Our binder covers a stretch of beta strands and adjoining loops on the DNA repair protein Rad52. The surface mixes nonpolar side chains with charged ones, and the binder, a 63-residue miniprotein, lays its second and third helices across it. Every structure here is predicted, and every verdict on binding is computed from those models rather than measured.

Here is the target: MGNKMTQINKKNMEIWEQLSKTNPKYTKPINKGWGTITTIDPMYQIKMMTNQFGPIGKGWSYHVNYHYTDKLIFAEVSIKYCLDAEWREFGPVCSVAPLGKNNGKLDDEAPKKAMTDALTKAFSHIGLCADVFLNEFDGNKYVIDDFDDQNSVKKTTGSTLNNNVANIKRRQNG

And here is the starting binder: MNLSPENRRILEAIVETAERNGLSEIAEGLLQKFEERVNSDERAQMFLAAARDLVREEIAARQ

Co-folded model of the target and the binder:
Amino acid sequence: MGNKMTQINKKNMEIWEQLSKTNPKYTKPINKGWGTITTIDPMYQIKMMTNQFGPIGKGWSYHVNYHYTDKLIFAEVSIKYCLDAEWREFGPVCSVAPLGKNNGKLDDEAPKKAMTDALTKAFSHIGLCADVFLNEFDGNKYVIDDFDDQNSVKKTTGSTLNNNVANIKRRQNG
Amino acid sequence: MNLSPENRRILEAIVETAERNGLSEIAEGLLQKFEERVNSDERAQMFLAAARDLVREEIAARQ
């Protein structure tokens, strides 16, 4: 009986454990007066979902509904994914952003803020980058490898460290 | 249709917290949102959770 419950719990945590450890290369700290928040690159999150479930549109997808008021925008995100040849869905998970800035001007990034925050929350519900959200993230364990590319980069064809080039990265979408 | 008594109390607490912290436009937007018909308690709870997170984040940002 104990072994049966242990195997059930292990199966239940399988996706969670595969998704929950965050590579700090794709995080950025943001200092607040009260502490530090770790932000996670949205493209890294999409890459992790794609690695786990297959291409977006084939192995997983998400849907966003927006709701506006005069002052606020709410974004609802639902996620579908294929597991064991069956489609599953969860959500919606909602976030909200103010439409105005503190200076009284309209915040044209508010829809993106609400959607991106809702999407990140939804991903975390199946375990994606959960170590960050559970305060189990240790970004320092990768710090030694930043200078030498001794991390898993050797295993995946290391990139050349180019100390003399300040490349401006162009975003494909807004 | 109408918020349950529990969800209404939650909304009022969030709005009061926002108003006490100088977030009156956010409080106004939240009250406006819940003047609209909400189809279920589950959907109301979803919006209230998002509202609570927003108010907490805005308070922290103003410290």
């Amino acid at each position: 009986m104990g072994n049966k419950m242990t195997q059930i719990n292990k199966k239940n945590m399988e996706i969670w454990e595969q998704l929950s450890k965050t590579n700090p290369k794709y995080t950025k700290p943001i200092n607040k007066g009260w502490g530090t928040i770790t932000t996670i690159d949205p493209m890294y999150q999409i890459k992790m979902m794609t690695n786990q479930f297959g291409p977006i549109g084939k192995g997983w997808s998400y849907h966003v509904n927006y709701h506006y008021t005069d002052k606020l925008i709410f974004a609802e995100v639902s996620i579908k994914y294929c597991l064991d040849a069956e489609w599953r869905e969860f959500g919606p998970v909602c976030s909200v952003a103010p439409l105005g800035k503190n200076n009284g001007k309209l915040d044209d990034e508010a829809p993106k803020k609400a959607m991106t925050d809702a999407l990140t929350k939804a991903f975390s519900h199946i375990g994606l980058c959960a170590d960050v959200f559970l305060n189990e993230f240790d970004g320092n364990k990768y710090v030694i490898d930043d200078f030498d590319d001794q991390n898993s980069v050797k295993k995946t064809t290391g990139s050349t460290l180019n100390n003399n080039v300040a490349n401006i990265k162009r975003r494909q979408n807004g | 249709m109408n918020l349950s008594p529990e969800n209404r109390r939650i909304l009022e607490a969030i709005v009061e917290t926002a108003e006490r912290n100088g977030l009156s436009e956010i409080a106004e937007g939240l009250l406006q949102k819940f003047e609209e018909r909400v189809n279920s308690d589950e959907r109301a709870q979803m919006f209230l959770a998002a509202a609570r997170d927003l108010v907490r984040e805005e308070i922290a940002a103003r410290q």

Each mutant is built on, and compared with, the best binder so far, which I call the parent sequence.

We begin with E25D, E28D and A60G. The glutamates, on helix 2, only graze the target's Lys71, while Ala60, on helix 3, rests against the target's Trp34 and hydrogen-bonds to it through the backbone. Predicted affinity is lower, so we keep the starting binder. Asp25 gains a salt bridge to Lys71 and Asp28 has no lasting partner. Gly60 keeps the hydrogen bond but loses the packing. The missing methyl may outweigh the new bridge, though we cannot separate the changes.

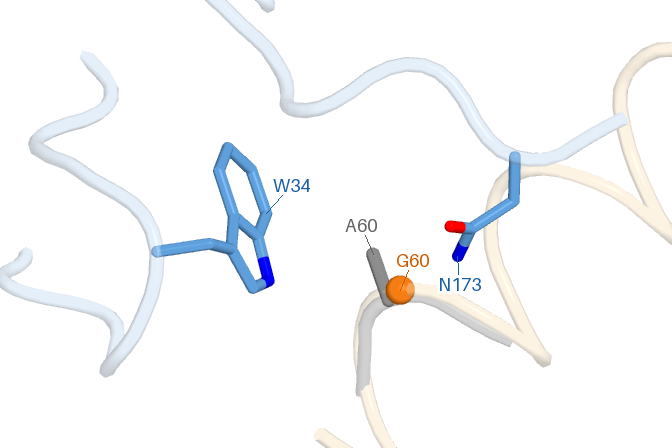
Here we see A60G near the target's Trp34 and Asn173, with the old side chain in gray, the new residue in orange and the target's residues in blue. Throughout, dashed lines are the polar contacts of just the one model drawn; the text counts only contacts that most of the models share.

Next come G29W, Q32K and Q63F. Gly29 lies just within reach of the target's Thr69, Lys71 and Leu72. Gln32 hydrogen-bonds to the side chain and backbone of the target's Asp70, and Gln63 brushes its Trp34. This mutant is a much poorer predicted binder, and it cannot be placed reliably on Rad52. Tryptophan may be too large for a glycine's space, or the glutamine's hydrogen bonds may be missed.

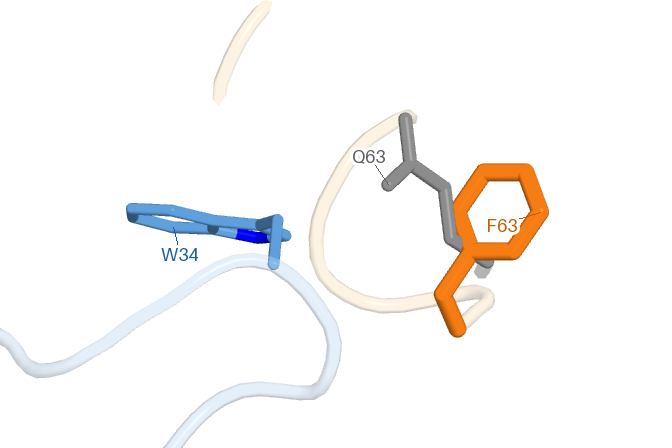
Q63F is shown beside the target's Trp34, with the mutant overlaid on the parent's pose.

Now take E57H alone. Glu57, on helix 3, sits near another negative charge, the target's Asp117. Predicted binding is sharply reduced, and no trustworthy arrangement of the complex emerges. We might expect relief from removing a repulsion, so the contacts do not explain this result.

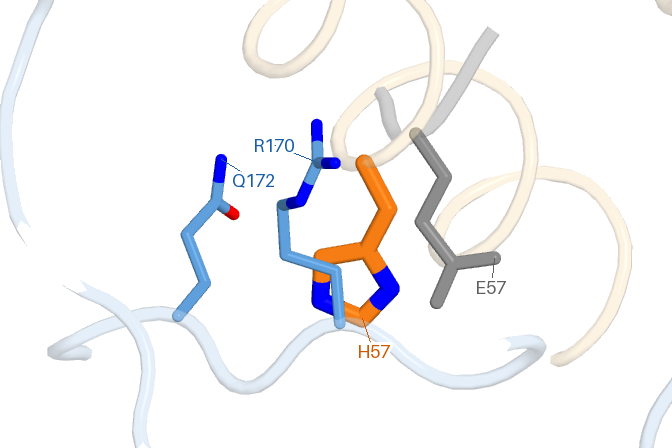
E57H appears with the target's Arg170 and Gln172.

The next mutant combines E57H with A51G and A61R. Glu57 again starts near the target's Asp117, Ala51 skims its Val96, and Ala61 has no consistent partner. Predicted affinity is higher, and this becomes the parent sequence. His57 lies against the target's Thr160 and Leu161, Gly51 still skims Val96, and Arg61 just reaches the target's Asn102. Since histidine alone fares badly, one or both companion changes appear to matter, although their light contacts do not tell us how.

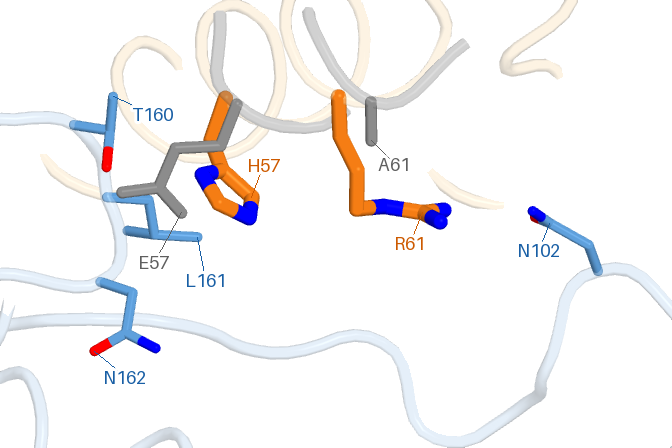
E57H and A61R are drawn with the target's Asn102, Thr160, Leu161 and Asn162.

From there we try Q32H, D53F and R61V. Gln32 leans on the target's Thr69 and hydrogen-bonds to its Asp70, Asp53 forms a salt bridge with its Lys121, and Arg61 grazes its Asn102. The combination is computed to be strongly unfavorable, leaving the binder's position uncertain. Phenylalanine cannot replace a carboxylate in an ion pair, which is one plausible cause, and histidine may not reproduce the glutamine's hydrogen bonds.

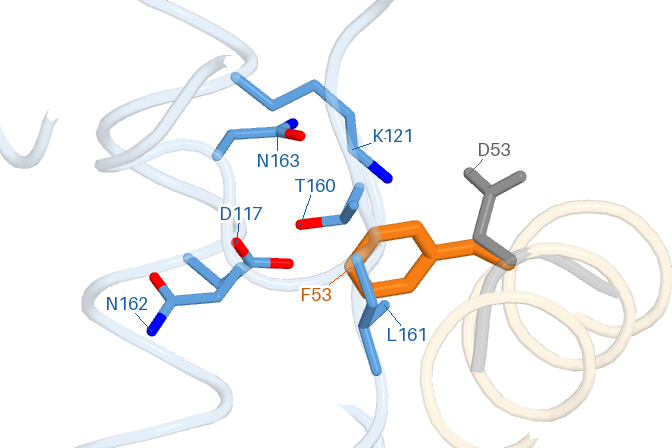
D53F, superimposed on the parent's pose, is shown among target residues including Asp117 and Lys121.

Consider E28K, R43K and A50M. Glu28 rests on the target's Lys71, Arg43 pairs with its Glu76, and Ala50 fits against its Cys94, Ser95 and Val96. Predicted affinity is far lower, with no dependable model of the complex. A long methionine could hold helix 3 away from the strand it lies on, but either lysine could also be responsible.

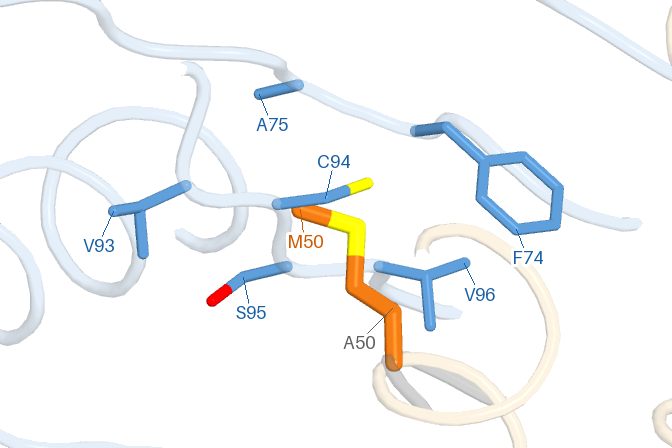
A50M is laid onto the parent's pose, with the target's Phe74 and Val93 through Val96 nearby.

What about K33F? Lys33, on helix 2, lies against the target's Thr69 and Phe74. Predicted binding is essentially unchanged, and the parent sequence stays. Phe33 keeps those neighbors and adds the target's His67. Elsewhere, the binder's Arg37 hydrogen-bonds to the backbone of the target's Tyr68, and the binder's Ala50 trades Val96 for Phe74 on the target. Here the ring seems to serve about as well as the lysine's hydrocarbon stem.

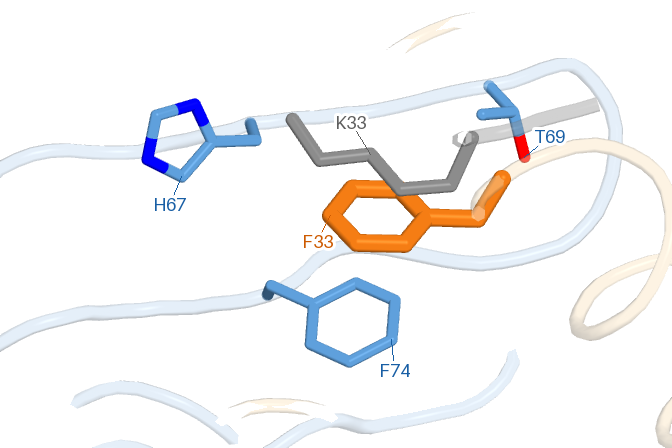
K33F is shown with the target's His67, Thr69 and Phe74.

We turn to E36S, V38D and A50G. Glu36 and Val38 make no regular contact with Rad52, whereas Ala50 sits on the target's Cys94, Ser95 and Val96. The mutant is a better predicted binder, and all three changes are carried forward. Gly50 only brushes Cys94 and Val96. The binder's Leu30 now reaches the target's Phe74 and the binder's Lys33 its His67, while Phe47 of the binder loses touch with the target's Glu76. Perhaps removing the methyl lets the helices settle differently, though the two changes outside the interface could contribute.

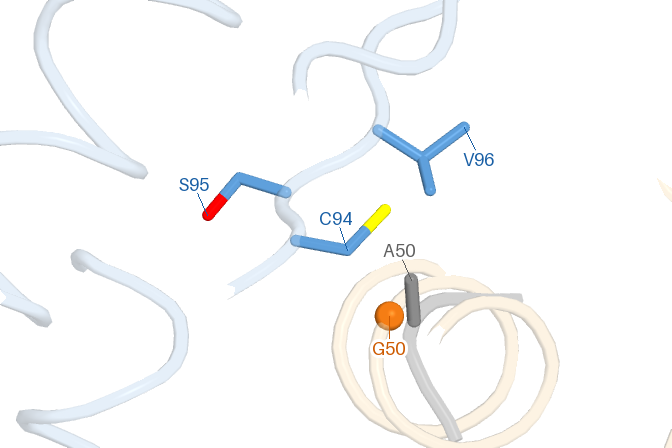
A50G faces the target's Cys94, Ser95 and Val96.

Then comes A49E, at a helix 3 alanine with no persistent target contact. Predicted affinity stays about the same, and the change is not kept. Glu49 finds no partner either, so the added charge probably points into solvent.

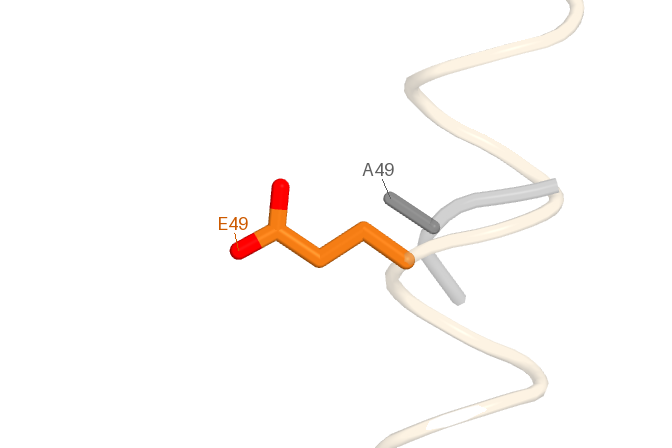
A49E is shown with no target residue near enough to draw.

Now we have E25N, E28S and D53R. In the parent sequence, Glu25 forms a salt bridge with the target's Lys71, Glu28 grazes that lysine, and Asp53 pairs with the target's Lys121. Predicted binding is greatly reduced. Asn25 still rests on Lys71 and Ser28 brushes it, but neither offers a charge. Arg53 finds a hydrogen bond to the target's Ser95 and a salt bridge to its Asp117, yet presses a positive charge against Lys121. Losing the acidic partners of both lysines likely costs more than the new bonds return.

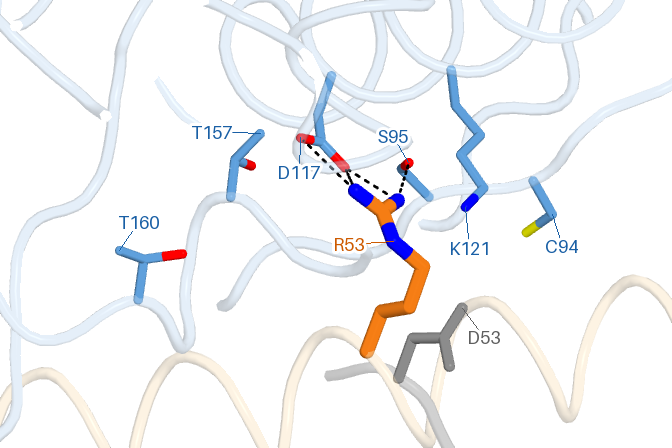
D53R is drawn among target residues including Ser95, Asp117 and Lys121.

The following mutant carries R43H, G51A and D53N. Arg43 and Asp53 bridge to the target's Glu76 and Lys121, respectively, and Gly51 lightly touches its Val96. This set is computed to be highly unfavorable, and the binder has no convincing placement. Histidine is short and mostly neutral, and asparagine has aspartate's shape without its charge, so both salt bridges are probably compromised.

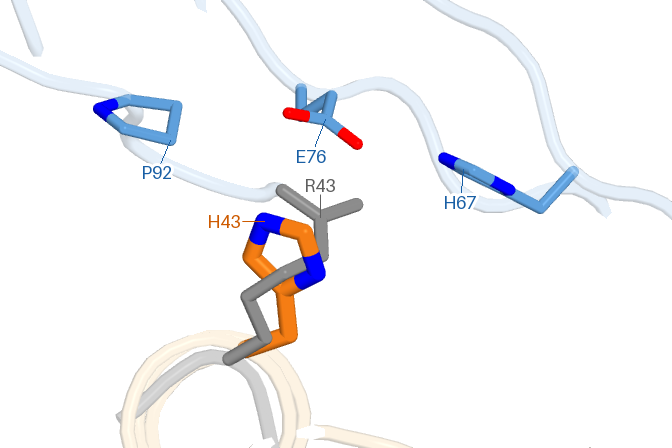
R43H, overlaid on the parent's pose, appears with the target's His67, Glu76 and Pro92.

Let us look at L30R. Leu30, on helix 2, nestles against the target's Leu72 and Phe74. Predicted affinity is much lower, and the modelled complex becomes unreliable. This single change puts a long, charged side chain at a nonpolar patch, where it would presumably have to shed water without gaining a countercharge.

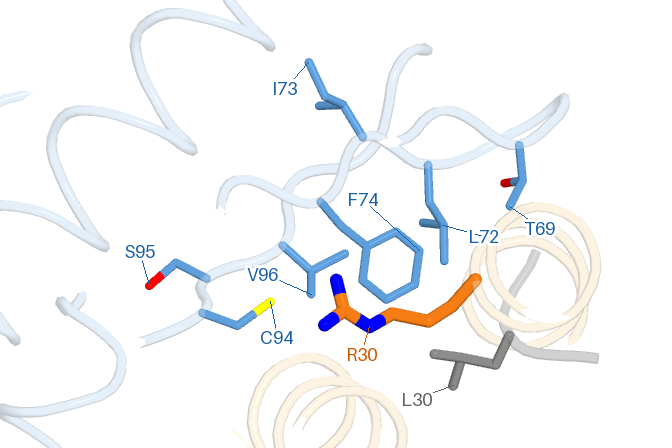
L30R is placed on the parent's pose among target residues including Leu72, Phe74 and Val96.

Next is R43K by itself, replacing the arginine that pairs with the target's Glu76. The result is a far poorer predicted binder. Lys43 still makes the salt bridge, but the binder shifts: its Gln32 gains a hydrogen bond to the target's Asp70, and its Glu25 loses the bridge to the target's Lys71. Positive charge alone appears insufficient. Arginine's reach and broad, flat guanidinium group may help position the whole binder.

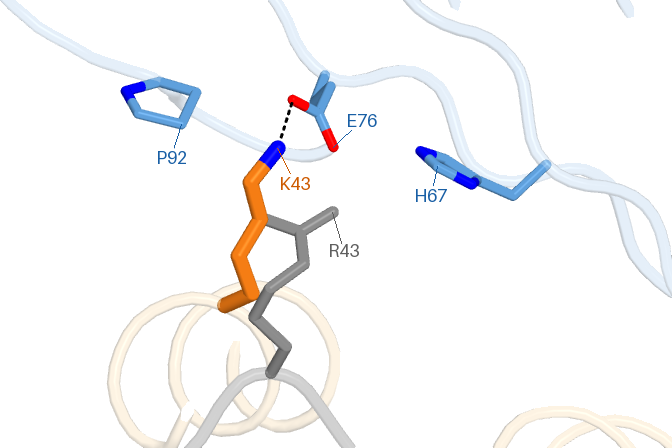
R43K is seen beside the target's His67, Glu76 and Pro92.

We move along helix 3 with L54F, E58V and R61Q. Leu54 lies on the target's Val96 and Pro98, Glu58 grazes that proline, and Arg61 just reaches the target's Asn102. Predicted binding is heavily reduced, and the binder docks in a different way. Phe54 now meets the target's His67, Phe74, Glu76 and Cys94, Val58 brushes Glu76, and Gln61 has no stable partner. The ring may fit poorly in the leucine's place and favor another patch, but it is not tested alone.

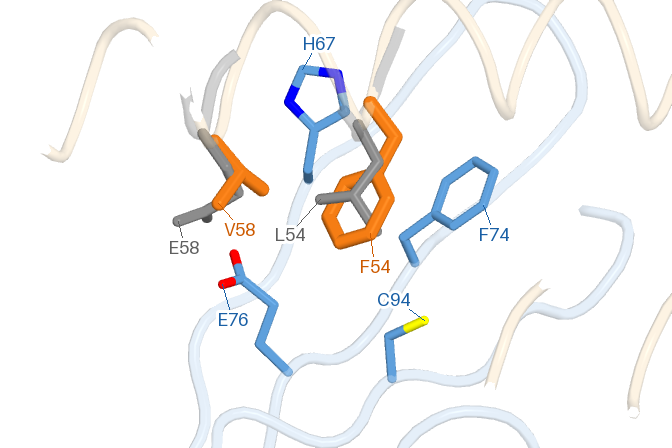
L54F and E58V are shown with the target's His67, Phe74, Glu76 and Cys94, with the parent overlaid on the mutant's pose.

Now consider D53Y, at the aspartate that pairs with the target's Lys121. It is computed to be very unfavorable, and no well-defined complex results. This isolates position 53. Together with the phenylalanine, arginine and asparagine mutants, it suggests that a compact, negatively charged side chain suits this site.

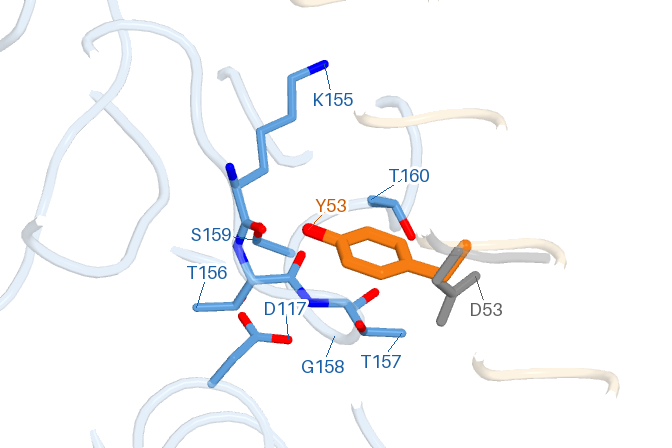
D53Y is superimposed on the parent's pose near the target's Asp117 and Lys155 through Thr160.

We return to K33F, now in a parent sequence carrying E36S, V38D and A50G. Here Lys33 already touches the target's His67, Thr69 and Phe74. Predicted binding is improved, and the change is kept. Phe33 has the same neighbors, but the binder shifts and its Leu54 gains contact with the target's Ala97. A ring plausibly suits this partly aromatic patch. Because the same change is neutral in the earlier background, its benefit seems to depend on how the surrounding helices sit.

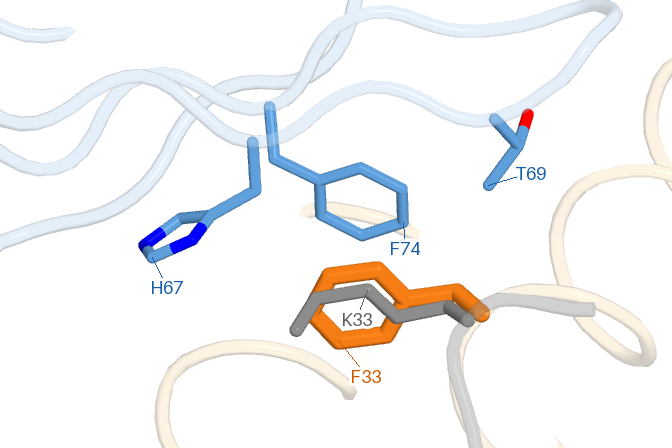
K33F is drawn against the target's His67, Thr69 and Phe74.

Then we try F47M. Phe47, on helix 3, lies against the target's His67, Phe74 and Cys94. Predicted affinity is far lower, and the binder's placement is left in doubt. Methionine is also nonpolar, so the likely loss is the broad, rigid face of the ring.

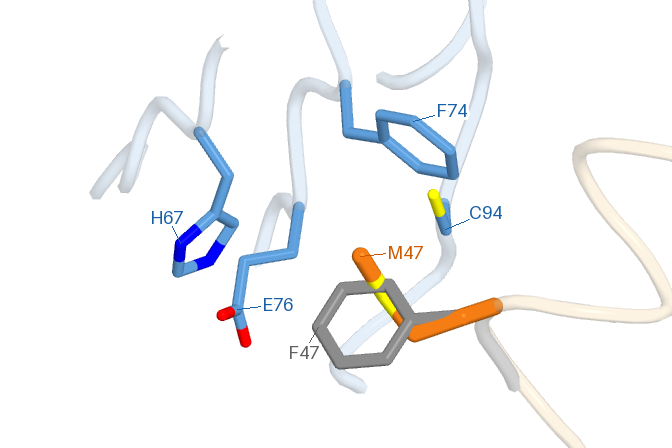
F47M, laid onto the parent's pose, is shown with the target's His67, Phe74, Glu76 and Cys94.

The best design overall carries K33F, E36S, V38D, A50G, G51 in place of alanine (A51G), E57H and A61R. It is a far better predicted binder than the start, and its interface is modelled with confidence.

Its sequence is: MNLSPENRRILEAIVETAERNGLSEIAEGLLQFFESRDNSDERAQMFLAGGRDLVRHEIARRQ

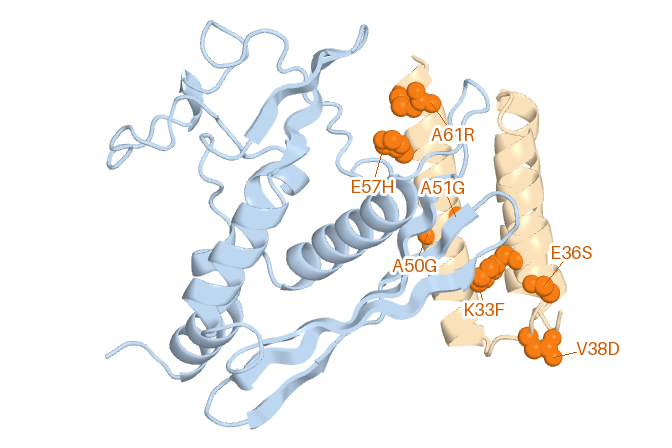
The whole complex shows the target in pale blue and the binder in pale orange, with side chains that differ from the start as orange spheres.

So what does Rad52 want from a binder? The predictions favor a nonpolar center laid across its strands: leucine at binder position 30 against the target's Leu72 and Phe74, and phenylalanine at 47 against its His67, Phe74 and Cys94. In a suitable background, a phenylalanine at 33 helps too. The binder's Met46 covers the target's Pro92 through Cys94, and the binder's Leu54 its Val96 through Pro98. Glycines at 50 and 51 and histidine at 57, which ends up against the target's Ile168, are favored only as parts of combinations.

Around that center, the predictions favor matched polar partners, most clearly arginine at 43 for the target's Glu76 and aspartate at 53 for its Lys121. The best design also keeps Glu25 for the target's Lys71, Gln32 for its Asp70, and a backbone hydrogen bond from Ala60 to its Trp34. The models argue against putting a charge at 30 or giving up the acid at 53 and, less directly, against added bulk at 29, 50 or 54. They also warn against seemingly conservative swaps: lysine at 43 and methionine at 47 keep the general chemistry, yet each greatly lowers predicted affinity.